User: The target is an Rrf2 family protein from Flavobacteriaceae.

Target sequence: MLSNSSKYAINAVIYLAIHSSASHRIAPKDVAEALHIPTPFLAKILQTLARKKVISSNKGPGGGFWLSDEEKQAPLMTVVEQIGEADKFIACAMGFKECSSEKPCPLHASVQPFRDNFMRELTENSIASFAQKIADKTAFLSPTE

Starting minibinder: DDDDEEEEAVIAAFREFFGDDFLEEFLRYFRRFLREWRRRGGGSRAEFIKEVMRLMLLFFIERLQ

Here is the predicted structure of the unmutated complex.
Amino acid sequence: MLSNSSKYAINAVIYLAIHSSASHRIAPKDVAEALHIPTPFLAKILQTLARKKVISSNKGPGGGFWLSDEEKQAPLMTVVEQIGEADKFIACAMGFKECSSEKPCPLHASVQPFRDNFMRELTENSIASFAQKIADKTAFLSPTE
Amino acid sequence: DDDDEEEEAVIAAFREFFGDDFLEEFLRYFRRFLREWRRRGGGSRAEFIKEVMRLMLLFFIERLQ
């Protein structure tokens, strides 16, 4: 299962890809409010991603976080890897020892094609690609009940 | 029928990746996706799984937007 840090990191990066630029930097507070994430927790995630060069940051008045065009082209998997939870999740999804030795999965065979495609989606699609799909509000993402 | 078996596999995958939170809401989207996918004549099983995984991921991202 993806950690909460990885889930929030993915969402924060997609938000910045949609709404930020070098000339429109977004403060951690504003990202946290938009995503309904506690500000201190999200601020730590954004600082980590900036330190890892996944996103850009500027200090001082008018400062904040943003994604450059180059950063937007990175695979979405880069976000998961740099937040530090990817090795456990990737190992489990690929059926490595840590998952298979202590957590037998009775549905392992039926779930494996979904695991493979989950990894493929994160690896083969850029941050920009996901950001565009979210911004366009495709029919598959429209909640109609 | 085969729809129930597919839904069980999708439920198991969703739980593995995202846990139980929002599962019932996701399933409403999945069932609508399934009807639309069938109306268009379907596709290969590989394409189906790819589209379902994309739906799951986009659903989860949109939940927090």

Expert: All structures here are computed, and each outcome comes from comparing predicted interfaces, not from measurement.

User: What does the first step, R32E with K50R in the binder, do?

Expert: Predicted binding is essentially unchanged. Arg32 in helix 2 only grazes target Pro143 and Thr144, and Glu32 finds no lasting partner. Lys50 in helix 3 is similarly peripheral, while Arg50 sits near the target's like-charged Arg120. The starting design remains the template, the best so far, on which each step builds.

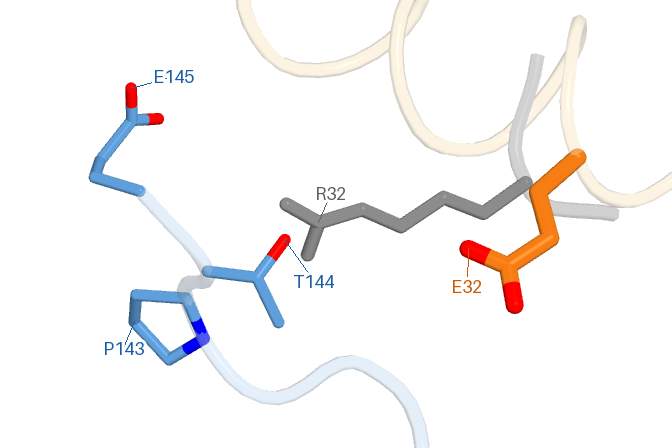
R32E near target Pro143, Thr144 and Glu145, with the old side chain gray, the new one orange and target residues blue. Each close-up shows one of several predicted models, with close polar atoms joined by dashes; the description keeps to bonds found in a majority of the models.

User: What about A13Y, F33L and Q65L?

Expert: They bring a large predicted loss. In the template, Ala13 meets target Phe114, Phe33 meets target Phe140, and Gln65 hydrogen-bonds to the target's Asn11 backbone. The variant cannot be placed reliably. Tyrosine may crowd Phe114, but no swap is isolated.

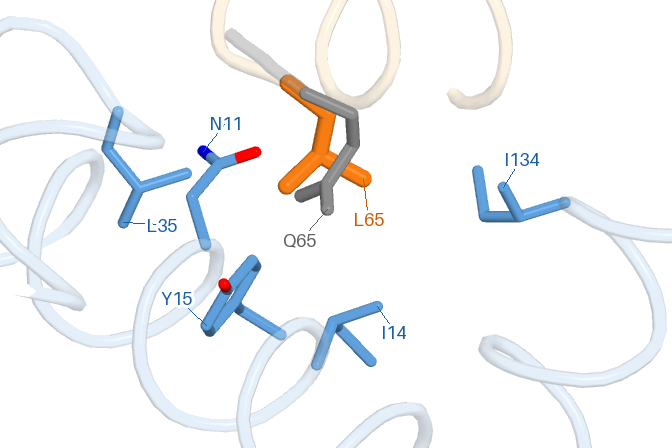
Q65L beside target Asn11, Ile14 and Tyr15.

User: And I49S?

Expert: It is predicted to be harmless, and the template stays. Ile49 in helix 3 rests against target Pro113, Phe114 and Asn117. Serine keeps Phe114 and hydrogen-bonds to Asn117, perhaps offsetting the lost nonpolar surface.

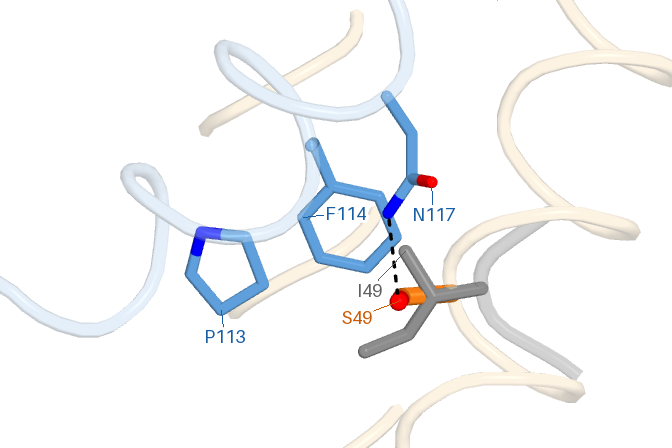
I49S beside target Pro113, Phe114 and Asn117.

User: How does L57V fare?

Expert: Predicted binding is improved, making this the template. Leu57 in helix 3 touches target Phe130, whereas valine also meets Phe118 and Glu121. The shorter side chain may let the helix settle closer, although some contacts elsewhere disappear.

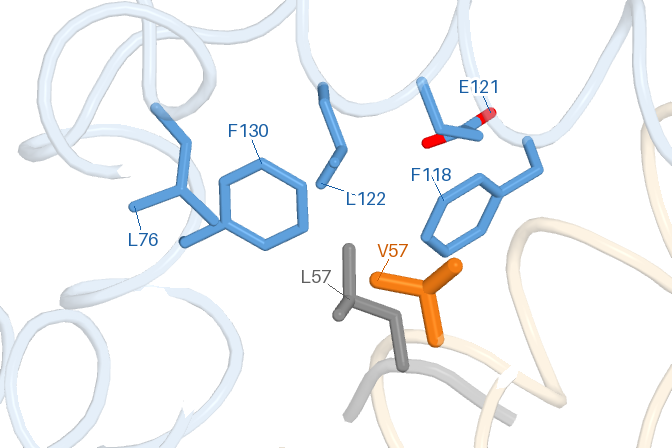
L57V among target Phe118, Glu121 and Phe130.

User: What happens with A9P, R54E and L58M?

Expert: The variant comes out far behind in the prediction. Ala9 had touched target Phe114, Arg54 target Glu121 and Phe140, and Leu58 target Lys133, Ile134 and Phe140. No trustworthy arrangement replaces this. Proline could disrupt helix 1, though the other swaps may contribute.

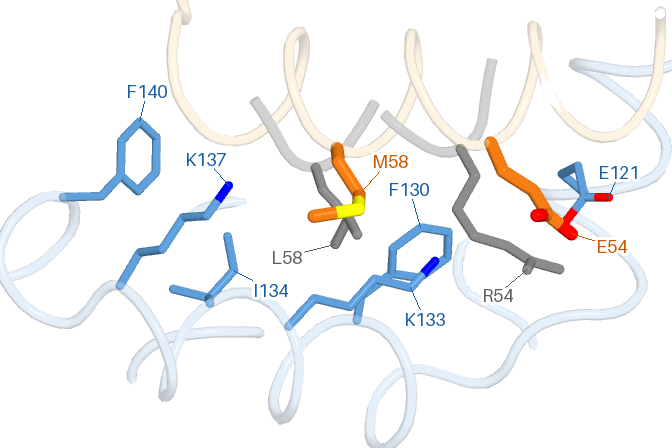
L58M and R54E near target Glu121, Lys133 and Phe140.

User: And E62S with L64G?

Expert: This pair is a predicted gain and is carried forward. Near the end of helix 3, Glu62 lay against target Ile134 and Leu141, and Leu64 against target Lys7 and Asn11. Their smaller replacements only skim the surface, but binder Phe60 gains target Ile10, and binder Ile61 regains target Ile14. Trimming may help these neighbours seat.

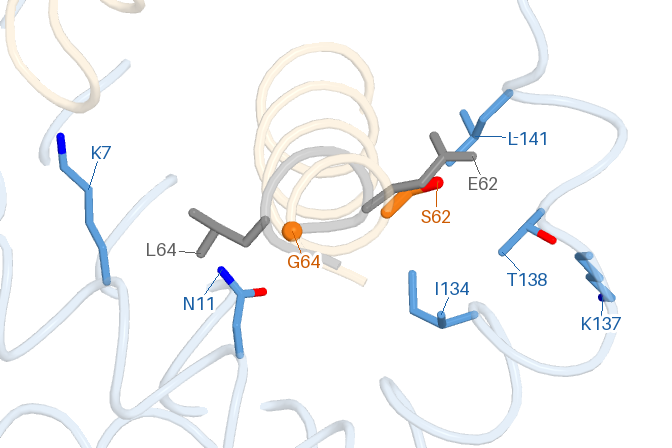
L64G and E62S near target Lys7, Asn11, Ile134 and Leu141.

User: What do A12I, E16I and F17Y do?

Expert: Predicted binding is reduced. Along helix 1, Ile12 loses target Leu107, Ile16 gives up glutamate's salt bridge to target Arg115, and Tyr17 trades target Phe114 for Ala93. Backbone hydrogen bonds to target Met1 and Leu2 survive, suggesting that the cost lies in the side chains.

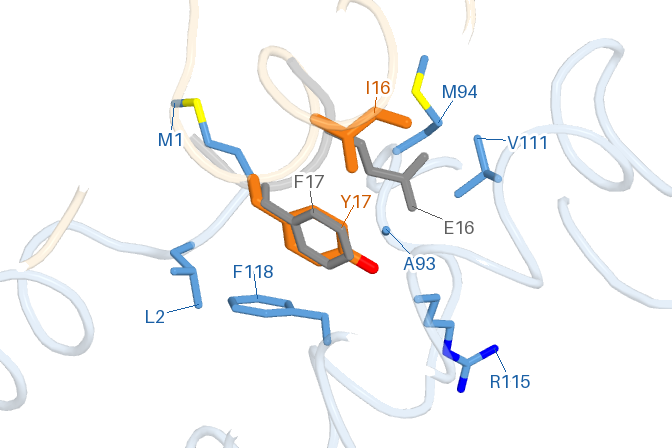
F17Y and E16I near target Met1, Leu2, Ala93 and Arg115.

User: How about A9M, F18M and R54F?

Expert: The result is far inferior by the score. In the template, Ala9 touches target Phe114, Phe18 touches target Leu2, and Arg54 forms a salt bridge with target Glu121. Phenylalanine cannot keep that bridge, but the variant's placement is too uncertain to assign blame.

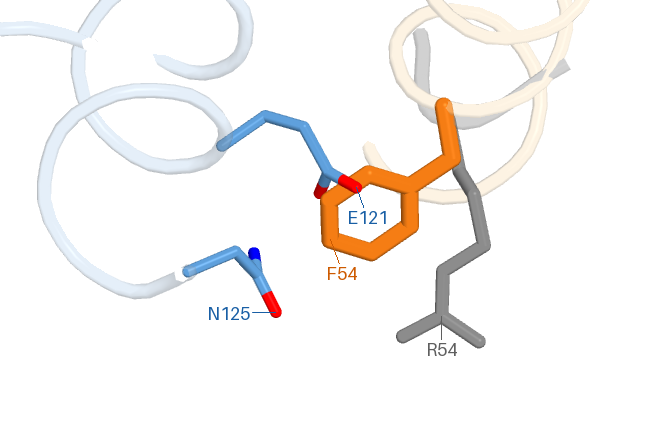
R54F near target Glu121 and Asn125, with the variant overlaid on the template's pose.

User: And R54P alone?

Expert: It is predicted to be very harmful. Pro54 still touches target Glu121 but loses the salt bridge, and binder Val57 loses target Leu122. Lacking a backbone amide hydrogen, proline probably distorts helix 3.

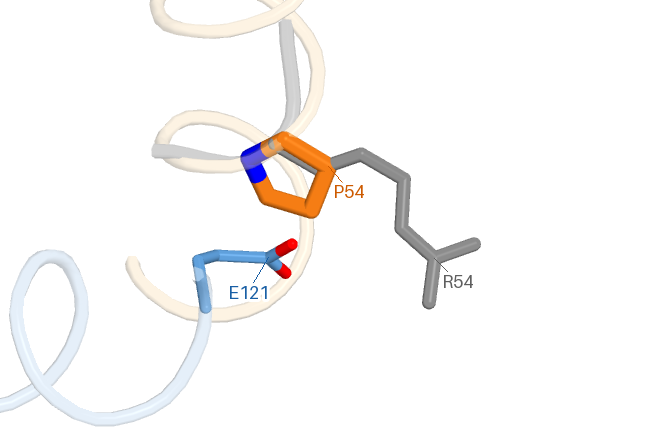
R54P beside target Glu121.

User: What does M53H do?

Expert: Predicted binding is sharply reduced. Met53 in helix 3 nestles against target Phe114, Asn117 and Phe118, while the histidine variant has no dependable placement. A rigid, polar ring may suit this aromatic patch poorly.

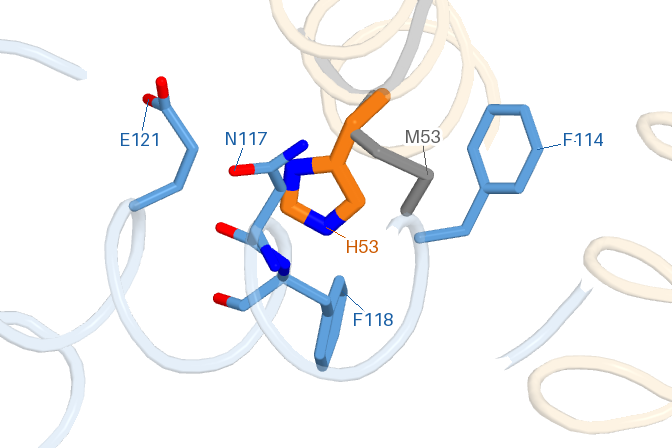
M53H among target Phe114, Asn117 and Phe118.

User: What about M53A, F60M and S62R?

Expert: Together they come out ahead in the prediction and enter the template. Ala53 keeps only target Asn117, so bulk there seems dispensable. Flexible Met60 retains target Lys7 and Ile10, loses Asn11, and adds the hydrophobic Leu2 and Phe118. Arg62 reaches target Phe140, which serine did not. The credit cannot be divided.

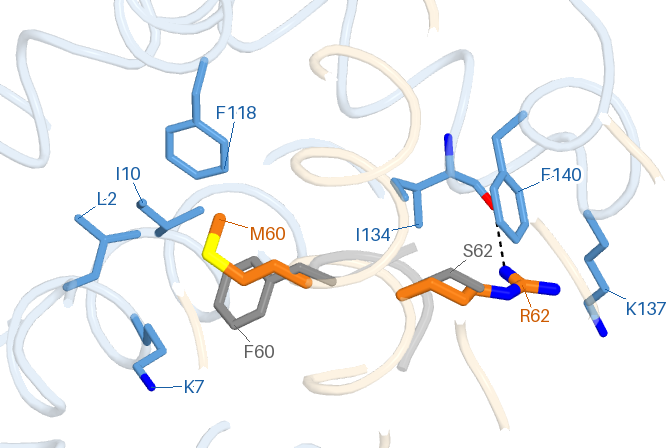
F60M and S62R near target Leu2, Ile10, Phe118 and Phe140.

User: And A9Y, M60E and I61L?

Expert: This step is a large predicted loss. The binder shifts, and its Phe17 and Phe18 leave target Phe118. Tyr9 adds a hydrogen bond to the target's Ser110 backbone, but Glu60 loses target Ile10 and Phe118, and Leu61 loses target Ile14 and Ile134. Putting a charge in a hydrophobic site is one plausible cause.

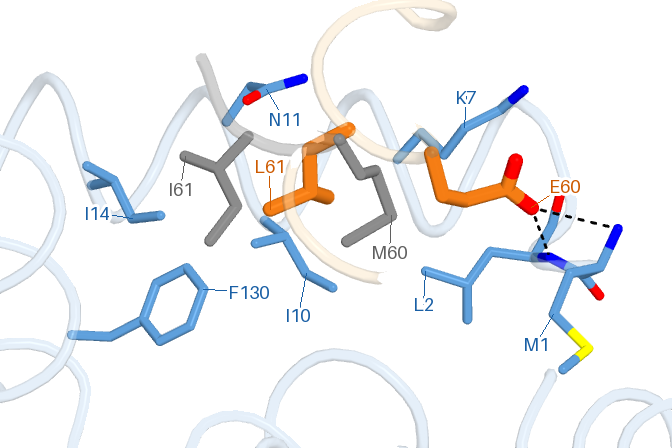
I61L and M60E near target Leu2, Lys7, Ile10 and Phe130.

User: How do F17V and I61M fare?

Expert: They fall far behind in the prediction. Val17 keeps target Phe89 and Phe118 but lacks the ring's contacts with Phe114 and Arg115. Met61 keeps isoleucine's partners and adds target Leu76. That hints at the missing ring as the problem, without isolating it.

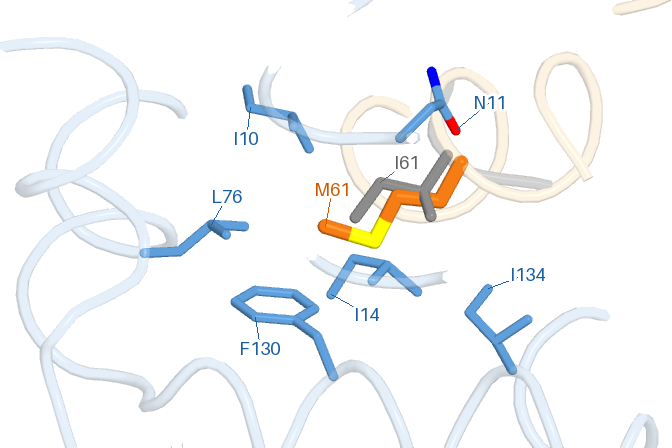
I61M among target Ile10, Ile14, Leu76, Phe130 and Ile134.

User: What about A9I?

Expert: It is superior by the score and becomes the template. Ala9 only brushes target Ser110 and Phe114, whereas isoleucine sits against both, and binder Ala12 gains target Leu107. The larger nonpolar side chain probably fills a gap beside helix 1.

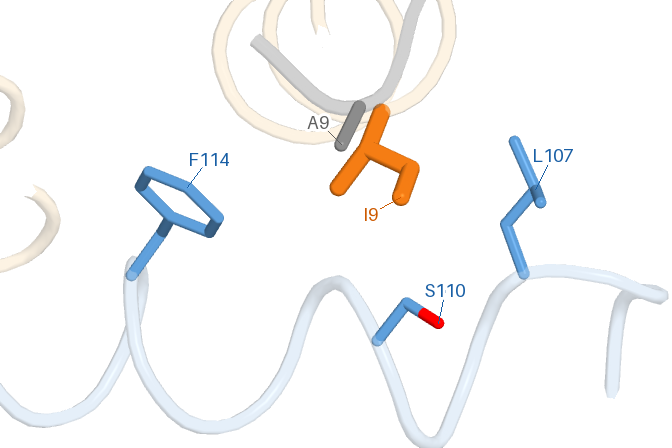
A9I beside target Leu107, Ser110 and Phe114.

User: And M56F with G64R?

Expert: The pair is predicted to be harmful. Phe56 adds target Phe114 to methionine's contact with Phe118. Unlike glycine, Arg64 hydrogen-bonds to the target backbone at Leu35 and His36. These additions don't explain the loss, though binder Arg40 does lose its bonds to target Pro143 and Glu145.

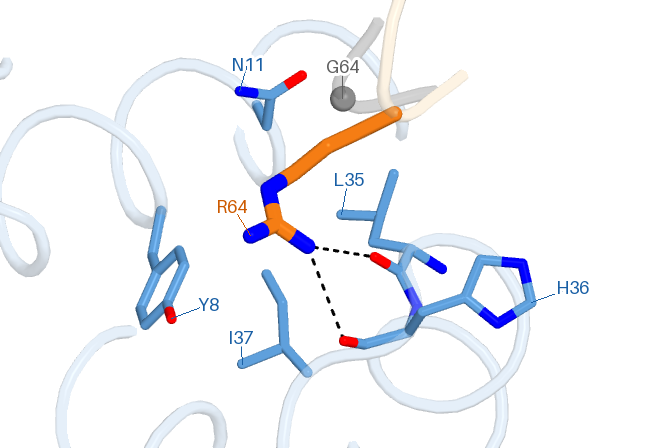
G64R near target Tyr8, Asn11, Leu35, His36 and Ile37.

User: What do D2E, R54A and L58D do?

Expert: They leave predicted binding about level, so the template stands. Binder position 2 stays off the interface. Ala54 loses a hydrogen bond to target Thr144 but removes a like charge near target Lys133. Asp58 exchanges leucine's packing against target Phe130 and Phe140 for a salt bridge with Lys133. These effects may cancel.

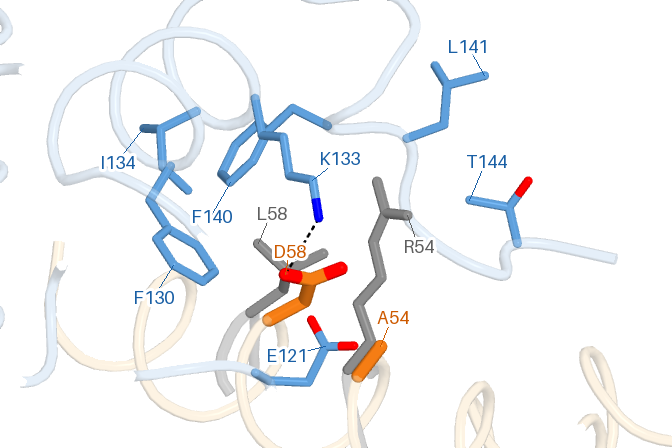
L58D and R54A near target Glu121, Phe130, Lys133 and Phe140.

User: And E8Q?

Expert: There is no clear predicted gain or loss, and the swap is not kept. Either side chain in helix 1 merely grazes target Leu107, so this charge seems unimportant.

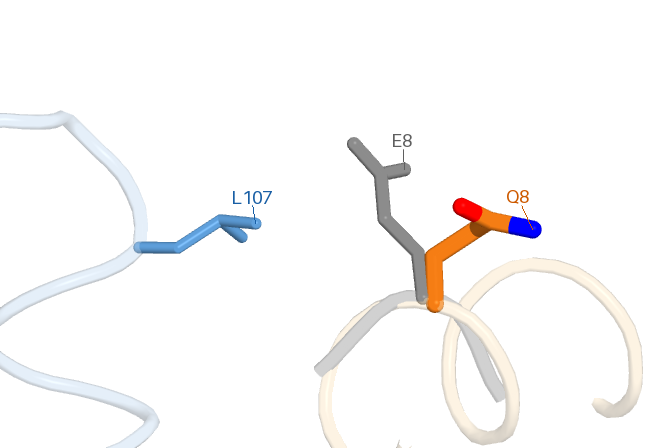
E8Q beside target Leu107.

User: How about E36M, R54L and M56W?

Expert: Predicted binding is greatly reduced. Met36 loses glutamate's contact with target Pro143, and binder Phe33 and Trp37 also let go of it. Leu54 gains target Phe130 but drops the bond to Thr144, while Trp56 adds target Phe114. Both aromatic swaps at 56 accompany losses, suggesting crowding, but neither occurs alone.

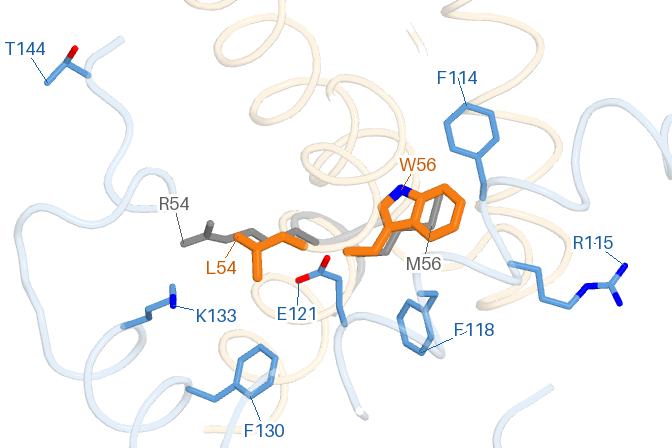
R54L and M56W near target Phe114, Phe118, Glu121 and Phe130.

User: Which design is best overall?

Expert: The template carrying A9I, M53A, L57V, F60M, E62R (by way of serine) and L64G comes out far ahead of the start in the prediction, with a confidently modelled interface.

Final sequence: DDDDEEEEIVIAAFREFFGDDFLEEFLRYFRRFLREWRRRGGGSRAEFIKEVARLMVLFMIRRGQ

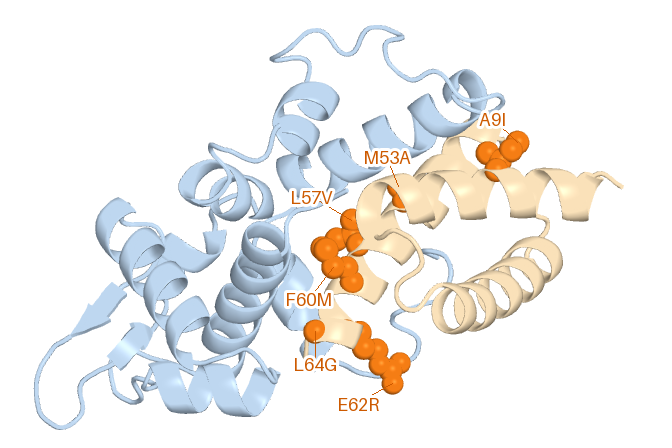
The final complex, with the target pale blue, the binder pale orange and side chains that differ from the start as orange spheres.

User: What does this target want from a binder?

Expert: The predictions favor a closely fitted hydrophobic face. On binder helix 1, that means Ile9 against target Phe114, aromatic Phe17 against target Phe89 and Phe118, and acidic Glu16 paired with target Arg115. On helix 3, they favor small Ala53, compact Val57, flexible Met60 and branched Ile61 across target Ile10, Ile14, Phe118 and Phe130, followed by long Arg62 on target Phe140 and glycine at 64. Helix 2 holds the target's tail around Pro143, with Arg40 bridging to target Glu145. Only Val57 and Ile9 show predicted gains as single swaps.

Binder positions 8, 32, 49 and 50 appear tolerant. The predictions disfavor proline at 54 and histidine at 53 and, less certainly, a charge at 60, a small residue at 17 or an aromatic ring at 56.